# Refining a minibinder against a DUF551 domain-containing protein

The starting design is a 71-residue minibinder that rests its first and third helices against a largely hydrophobic surface of its target, a DUF551 domain-containing protein.

Target: MQILINALDKIKKEISPASSLYDRGWNDALEKAKECFTSYNPVIEWIPTELMLPPEPDEDVDIEELPQYTVTIKGAEWPTSLRYIGNGEWADVGVGREIKYTVSAWMPMPEAYKEN

Starting binder: SPAERERLISLLRRAASYVVRAIRIANGDFSGKPMTEEEEEAFADEQAKKHPEAYKIFRMMRRSIEILEAQ

Here is the predicted structure of the unmutated complex.
């Protein structure tokens, strides 16, 4: 979902007091499209990489600072954690960027369990 | 879960309709006339050259729906 949210924000137009009714209407409709996703509270489910990928990272972020995702590597019996390094590529923190992983599905990392 | 899949499909359909609405407004159409999914898809395809970035987003949403429906 974040990929779609980011794409919608990217095509919005800058608004000023001089902005046309067309530009304001364009932004309003795109904001409503985005609101469909920001009000959604998903159950944790596998996201196929064919459906969508995580947000593209900024180029100047160190790999160690990139978020980790729970992934299924194609052919593996067990899920693992990898970082999404952009352009459909995934990397392990403990191994260099030279190792390429074929990921079939991913999901956000769940929050740590909280005791009451 | 099947219920969460249906919710996500519903949200994607709604979001895709708002992208079509944005294109319509950019073309000067503020009418709000309802469109079927078939009409929206045909309209988006027709508008692809004029609004390529919005079209790409629309196709991403439609592709996501197709993948979810195939599960």
């Amino acid at each position: 979902m974040q990929i779609l949210i980011n794409a919608l924000d990217k095509i919005k137009k800058e608004i000023s007091p001089a902005s046309s009714l067309y530009d304001r209407g364009w932004n309003d409709a795109l904001e409503k499209a985005k609101e469909c996703f920001t009000s959604y509270n998903p159950v944790i489910e596998w996201i196929p990489t064919e459906l969508m990928l995580p947000p593209e990272p900024d180029e100047d972020v160190d790999i160690e600072e990139l978020p980790q995702y729970t992934v299924t590597i194609k052919g593996a019996e067990w899920p693992t954690s990898l970082r999404y390094i952009g352009n459909g590529e995934w990397a392990d923190v403990g191994v260099g960027r030279e190792i390429k992983y074929t990921v079939s599905a991913w999901m956000p990392m769940p929050e740590a369990y909280k005791e009451n | 879960s099947p219920a969460e899949r249906e919710r996500l499909i519903s949200l994607l359909r709604r979001a895709a309709s708002y992208v079509v609405r944005a294109i319509r407004i950019a073309n000067g159409d503020f009418s709000g006339k309802p469109m079927t999914e078939e009409e929206e898809e045909a309209f988006a395809d027709e508008q692809a050259k004029k609004h390529p970035e919005a079209y790409k987003i629309f196709r991403m949403m439609r592709r996501s729906i197709e993948i979810l429906e195939a599960q």

Binder helix 1 follows the target from Tyr22 to Val43, a loop covers target Leu21 and Tyr22, and helix 3 meets target Leu4, Leu8 and Ile11. Every structure here is modeled, and every binding effect predicted rather than measured. Each mutant is built on the template, the best design so far.

## I25Q

Problem: Binder Ile25, in helix 1, touches target Tyr22 and Gly25. Is I25Q an upgrade?

Solution: No, more of a predicted sidegrade, so the template stays. Glutamine leaves target Tyr22 but hydrogen-bonds to the Gly25 backbone, perhaps an even trade.

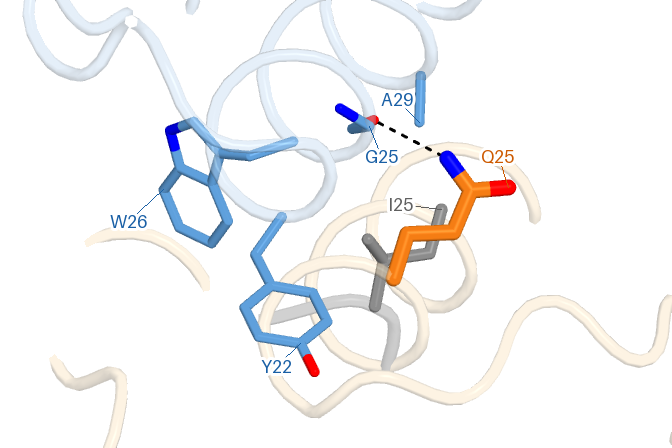
I25Q, with the old side chain gray, the new one orange, and target Tyr22, Gly25, Trp26 and Ala29 blue. Dashes in these pictures mark polar contacts in a single prediction; the discussion ignores those that don't recur across predictions.

## L12Y

Problem: Binder Leu12, in helix 1, rests on target Phe37. Does binding go down after L12Y?

Solution: No, predicted binding goes up, and L12Y joins the template. Tyrosine keeps target Phe37 and adds Leu4, suggesting that its larger ring bridges these hydrophobic side chains.

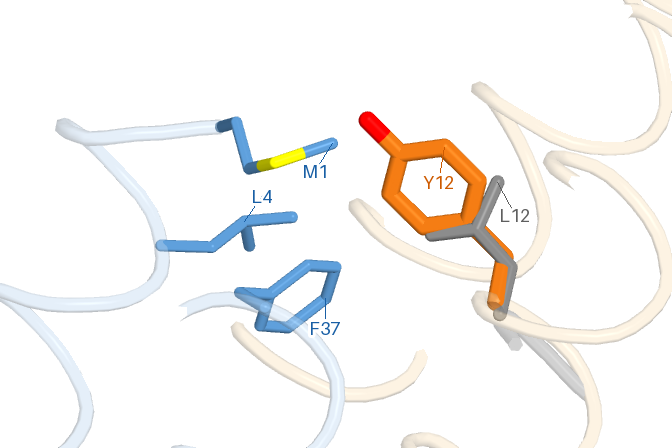
L12Y beside target Met1, Leu4 and Phe37.

## F30L

Problem: The binder's loop residue Phe30 covers target Leu21 and Tyr22. How does F30L stack up against the template?

Solution: It is predicted to come out ahead and is kept. Leucine touches only target Tyr22 here, so the contacts do not explain the gain.

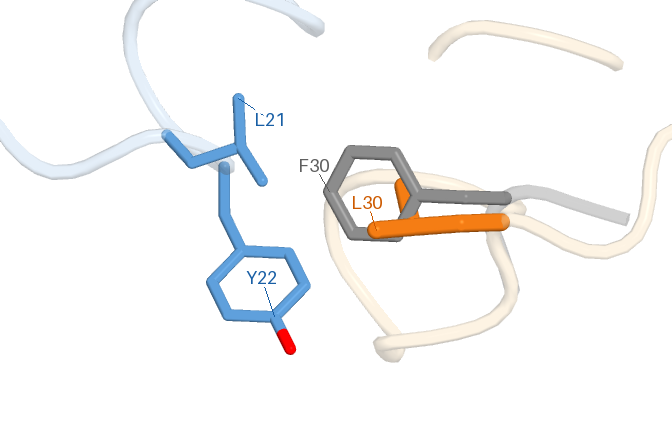
F30L beside target Leu21 and Tyr22.

## I25L and L30Y

Problem: Binder Ile25 and Leu30 share target Tyr22, and Ile25 also meets target Gly25. Is I25L with L30Y likely to harm binding?

Solution: Yes, the predicted harm is large, and the template stays. No reliable pose emerges to show which substitution is responsible.

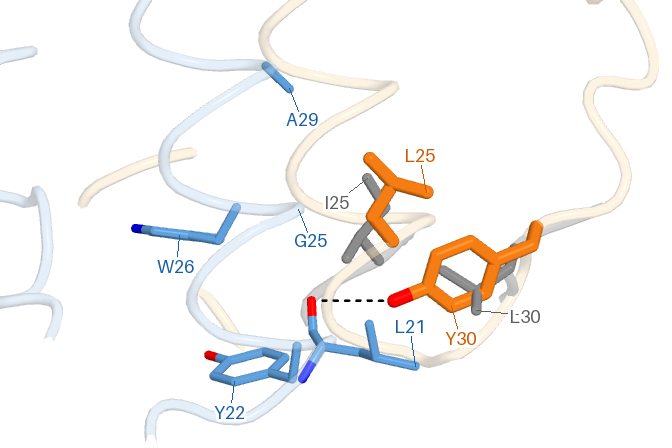
I25L and L30Y near target Leu21, Tyr22 and Gly25.

## L11M and I25A

Problem: In helix 1, binder Leu11 touches target Cys36, Phe37 and Tyr40, while binder Ile25 meets target Tyr22 and Gly25. Say what L11M with I25A does to the interaction.

Solution: The pair tightens the modeled interaction and is carried forward. Methionine additionally reaches target Met1, while alanine retains only target Gly25. The longer, flexible methionine may fill its hydrophobic site better, but neither substitution is tested alone.

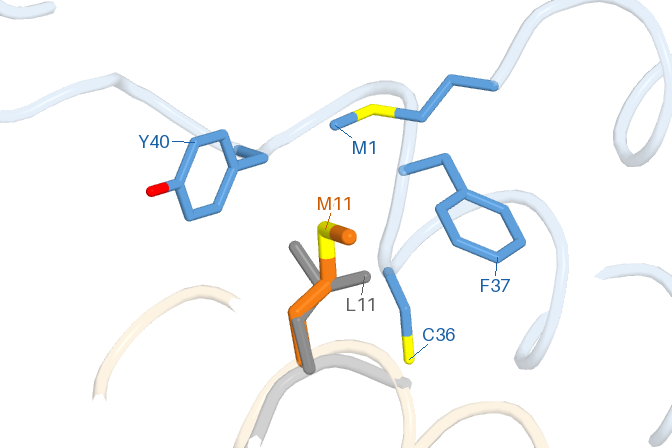
L11M among target Met1, Cys36, Phe37 and Tyr40.

## R14K and I23K

Problem: In helix 1, binder Arg14 and Ile23 graze target Cys36 and Trp26, respectively. Rate R14K with I23K as positive, negative or null for affinity.

Solution: Strongly negative, by prediction, and neither is kept. The mutant cannot be placed with confidence. Such light contacts hardly explain this, though lysine at position 23 might disturb the binder's own packing.

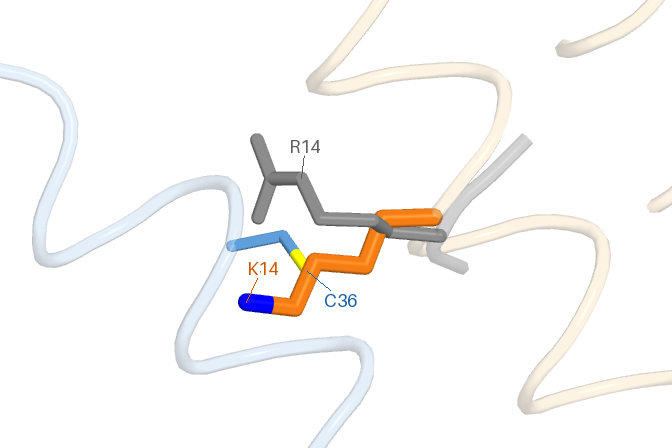
R14K near target Cys36.

## M61L

Problem: Binder Met61, in helix 3, nestles among target Leu4, Leu8 and Phe37. Is M61L an upgrade?

Solution: No, a predicted downgrade, so methionine stays. Leucine holds target Leu4 and Phe37 but loses Leu8, probably because its branched side chain has less reach.

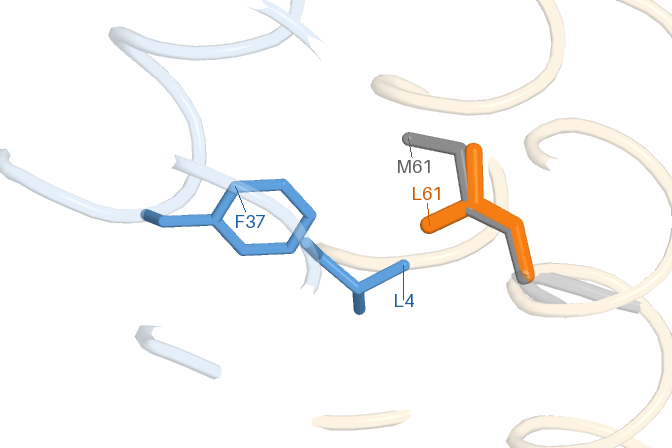
M61L beside target Leu4 and Phe37, with the old binder overlaid on the new pose.

## Y18L and A22M

Problem: In helix 1, binder Tyr18 lies across target Lys32, Ala33 and Cys36, and binder Ala22 faces target Trp26 and Leu30. Does binding drop after Y18L with A22M?

Solution: Yes, predicted binding drops steeply, and the template stands. The model finds no dependable pose. Losing a broad ring, crowding a snug site, or both could be responsible.

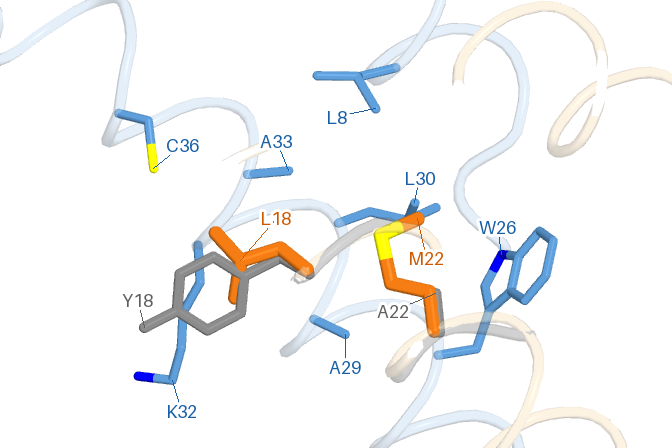
Y18L and A22M overlaid on the earlier pose, near target Trp26, Leu30, Lys32, Ala33 and Cys36.

## Y18V and M60Q

Problem: Binder Tyr18 covers target Lys32, Ala33 and Cys36, while binder Met60, in helix 3, touches target Leu4. How does Y18V with M60Q compare with the template?

Solution: It falls far behind in predicted binding and is dropped. Its placement is uncertain. Valine is smaller and suits helices poorly, while glutamine brings polarity to a hydrophobic contact, so either could hurt.

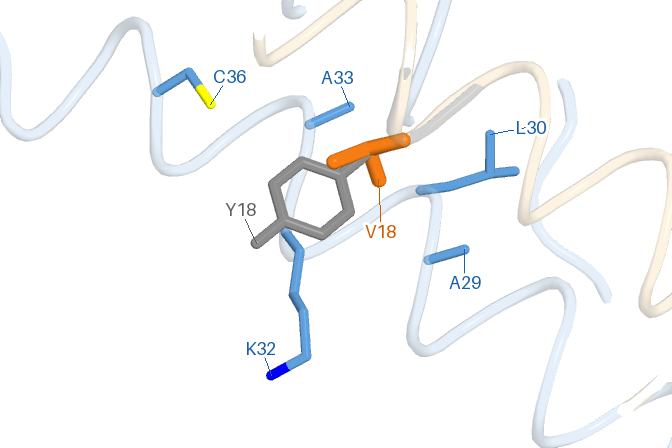
Y18V overlaid on the earlier pose, near target Lys32, Ala33 and Cys36.

## R7D and L8A

Problem: Early in helix 1, binder Arg7 touches target Val43 and hydrogen-bonds to the target's Asn41 backbone, while binder Leu8 meets target Tyr40. Is R7D with L8A likely to be harmful?

Solution: Yes, weaker binding is expected, so neither is adopted. Both new residues merely brush target Tyr40, and binder Glu4 loses its hydrogen bonds to the target. The shorter side chains plausibly cannot span the gap.

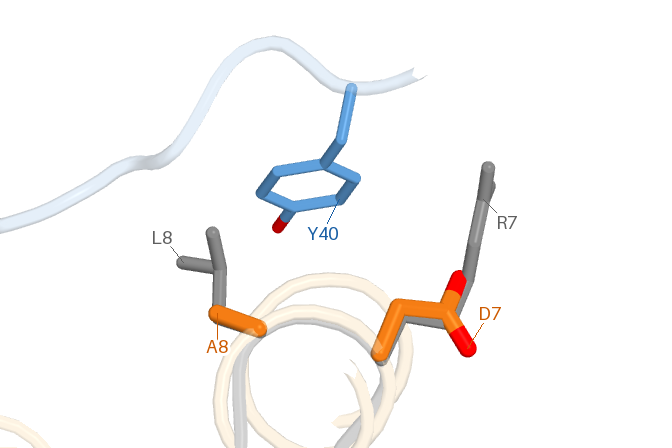
R7D and L8A near target Tyr40, with the old binder overlaid on the new pose.

## R14V and M60F

Problem: Binder Arg14 skims target Cys36, and binder Met60 leans on target Leu4. Say what R14V with M60F does to the interaction.

Solution: The pair loosens the modeled interaction and is set aside. Valine contacts target Cys36 and Ile47, and phenylalanine keeps target Leu4. However, the binder shifts and its Tyr18 loses target Cys36, which may outweigh the new packing.

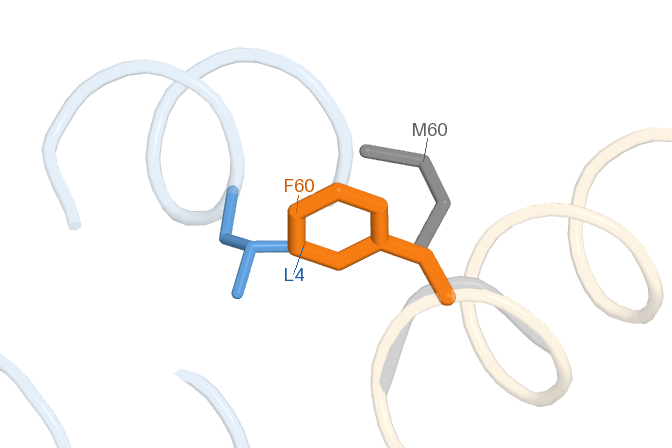
M60F beside target Leu4, with the old binder overlaid on the new pose.

## A22L and I23L

Problem: Binder Ala22 sits against target Trp26 and Leu30, while binder Ile23 just reaches that tryptophan. Rate A22L with I23L as positive, negative or null for affinity.

Solution: Negative, by prediction, leaving the template unchanged. Both leucines keep the same partners, but binder Ala54 loses target Trp26 and binder Met61 loses target Leu8. Extra bulk at position 22 may wedge the surfaces apart, although I23L could contribute.

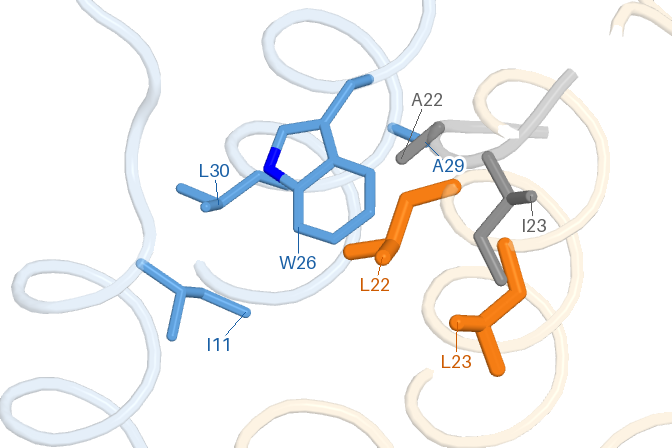
A22L and I23L near target Trp26 and Leu30.

## Y18R and I57L

Problem: Binder Tyr18 spans target Lys32, Ala33 and Cys36, while binder Ile57, in helix 3, meets target Ala7, Leu8 and Ile11. Is Y18R with I57L an upgrade?

Solution: No, a large predicted downgrade, and both are discarded. Without a trustworthy pose, the causes are guesses: arginine may be repelled by target Lys32, or leucine may fit less well than isoleucine.

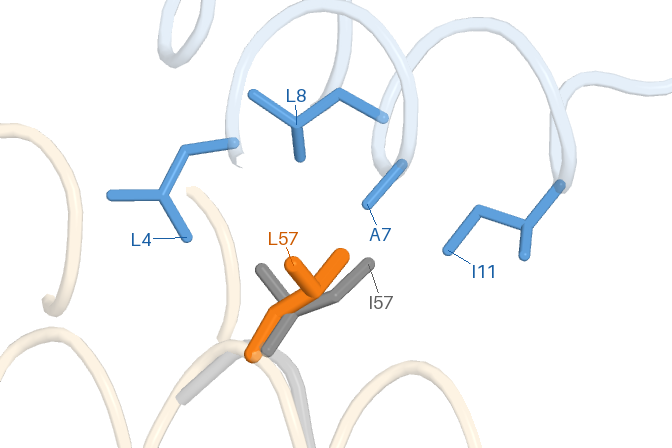
I57L overlaid on the earlier pose, near target Leu4, Ala7, Leu8 and Ile11.

## A22Y and I23V

Problem: Binder Ala22 tucks against target Trp26 and Leu30, with binder Ile23 at the tryptophan's fringe. Does binding go down after A22Y with I23V?

Solution: Yes, computed binding falls sharply, so the template stays. No convincing arrangement appears. Tyrosine may be too large, consistent with the methionine and leucine mutants at position 22, though each carries another substitution.

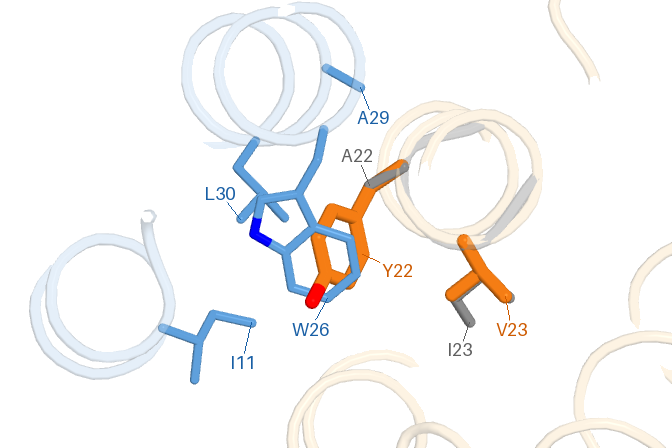
A22Y and I23V overlaid on the earlier pose, near target Trp26 and Leu30.

## L8M and M11A

Problem: Binder Leu8 touches target Tyr40, and binder Met11 contacts target Met1, Cys36, Phe37 and Tyr40. How does L8M with M11A stack up against the template?

Solution: Predicted binding is roughly level, and the template is retained. Alanine keeps only target Phe37, but binder Met8 takes over target Met1, and binder Ser10 hydrogen-bonds to the target's Glu45 backbone. These gains may offset the lost packing.

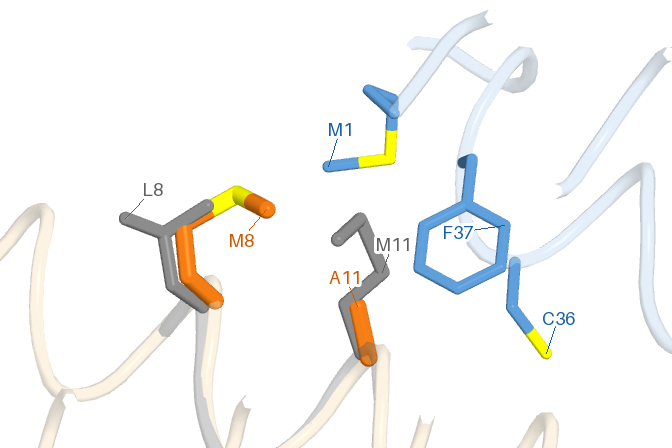
L8M and M11A near target Met1, Cys36 and Phe37, with the old binder overlaid on the new pose.

## Y18V and R21K

Problem: Binder Tyr18 rests on target Lys32, Ala33 and Cys36, and binder Arg21, a turn along, touches target Ala29. Is Y18V with R21K likely to harm binding?

Solution: Yes, severe harm is predicted, and neither is kept. The pose is unresolved. Every mutant lacking Tyr18 fares this way, which implicates the lost ring without isolating it.

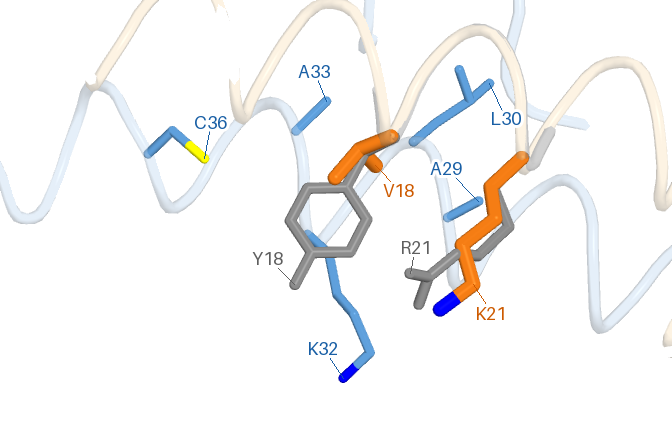
Y18V and R21K overlaid on the earlier pose, near target Ala29, Lys32, Ala33 and Cys36.

## E6A and E69A

Problem: Binder Glu6, in helix 1, and Glu69, in helix 3, have no lasting target contact. Say what E6A with E69A does to the interaction.

Solution: The pair tightens the predicted interaction and enters the template. Binder Ala6 meets target Leu51, and binder Pro2 and Ala3 settle onto target Met52, while binder Ala69 remains without a steady partner. Removing a charge may let helix 1 approach this hydrophobic loop, though the two effects cannot be separated.

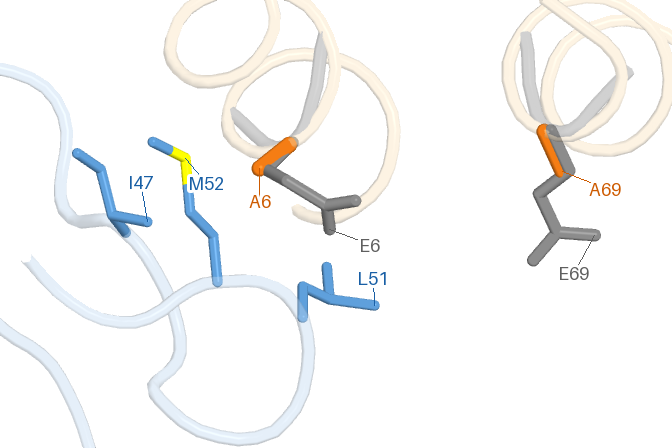
E6A and E69A with target Ile47, Leu51 and Met52, the old binder overlaid on the new pose.

## What this target wants from a binder

The best design carries E6A, L11M, L12Y, I25A, F30L and E69A. It has a confidently modeled interface and is predicted to bind far better than the start.

Final binder: SPAERARLISMYRRAASYVVRAIRAANGDLSGKPMTEEEEEAFADEQAKKHPEAYKIFRMMRRSIEILAAQ

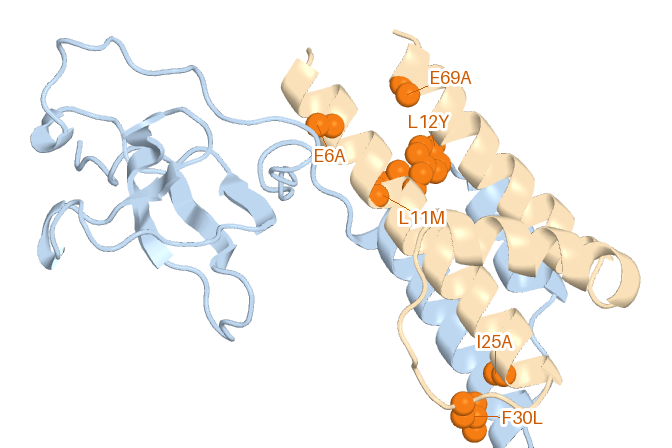
The final complex, with the target pale blue, the binder pale orange and the substituted side chains as orange spheres.

The predictions favor a hydrophobic face with carefully matched side-chain sizes. Single substitutions support tyrosine at binder position 12, against target Leu4 and Phe37; leucine at 30, against target Tyr22; and methionine at 61, reaching target Leu8.

Paired substitutions suggest, less firmly, keeping the broad ring of binder Tyr18, the small Ala22 against target Trp26 and Leu30, and the hydrophobic Ile57 and Met60 in binder helix 3. They also favor binder Met11 with Ala25, and Ala6 with Ala69. At the edge of the final model, binder Arg7 hydrogen-bonds to the target backbone, while binder Arg13 and Arg14 form salt bridges with target Glu50 and Glu45, respectively.

The predictions argue against replacing binder Tyr18, enlarging Ala22, or shortening Arg7 and Leu8 together, and even the conservative M61L is expected to weaken binding.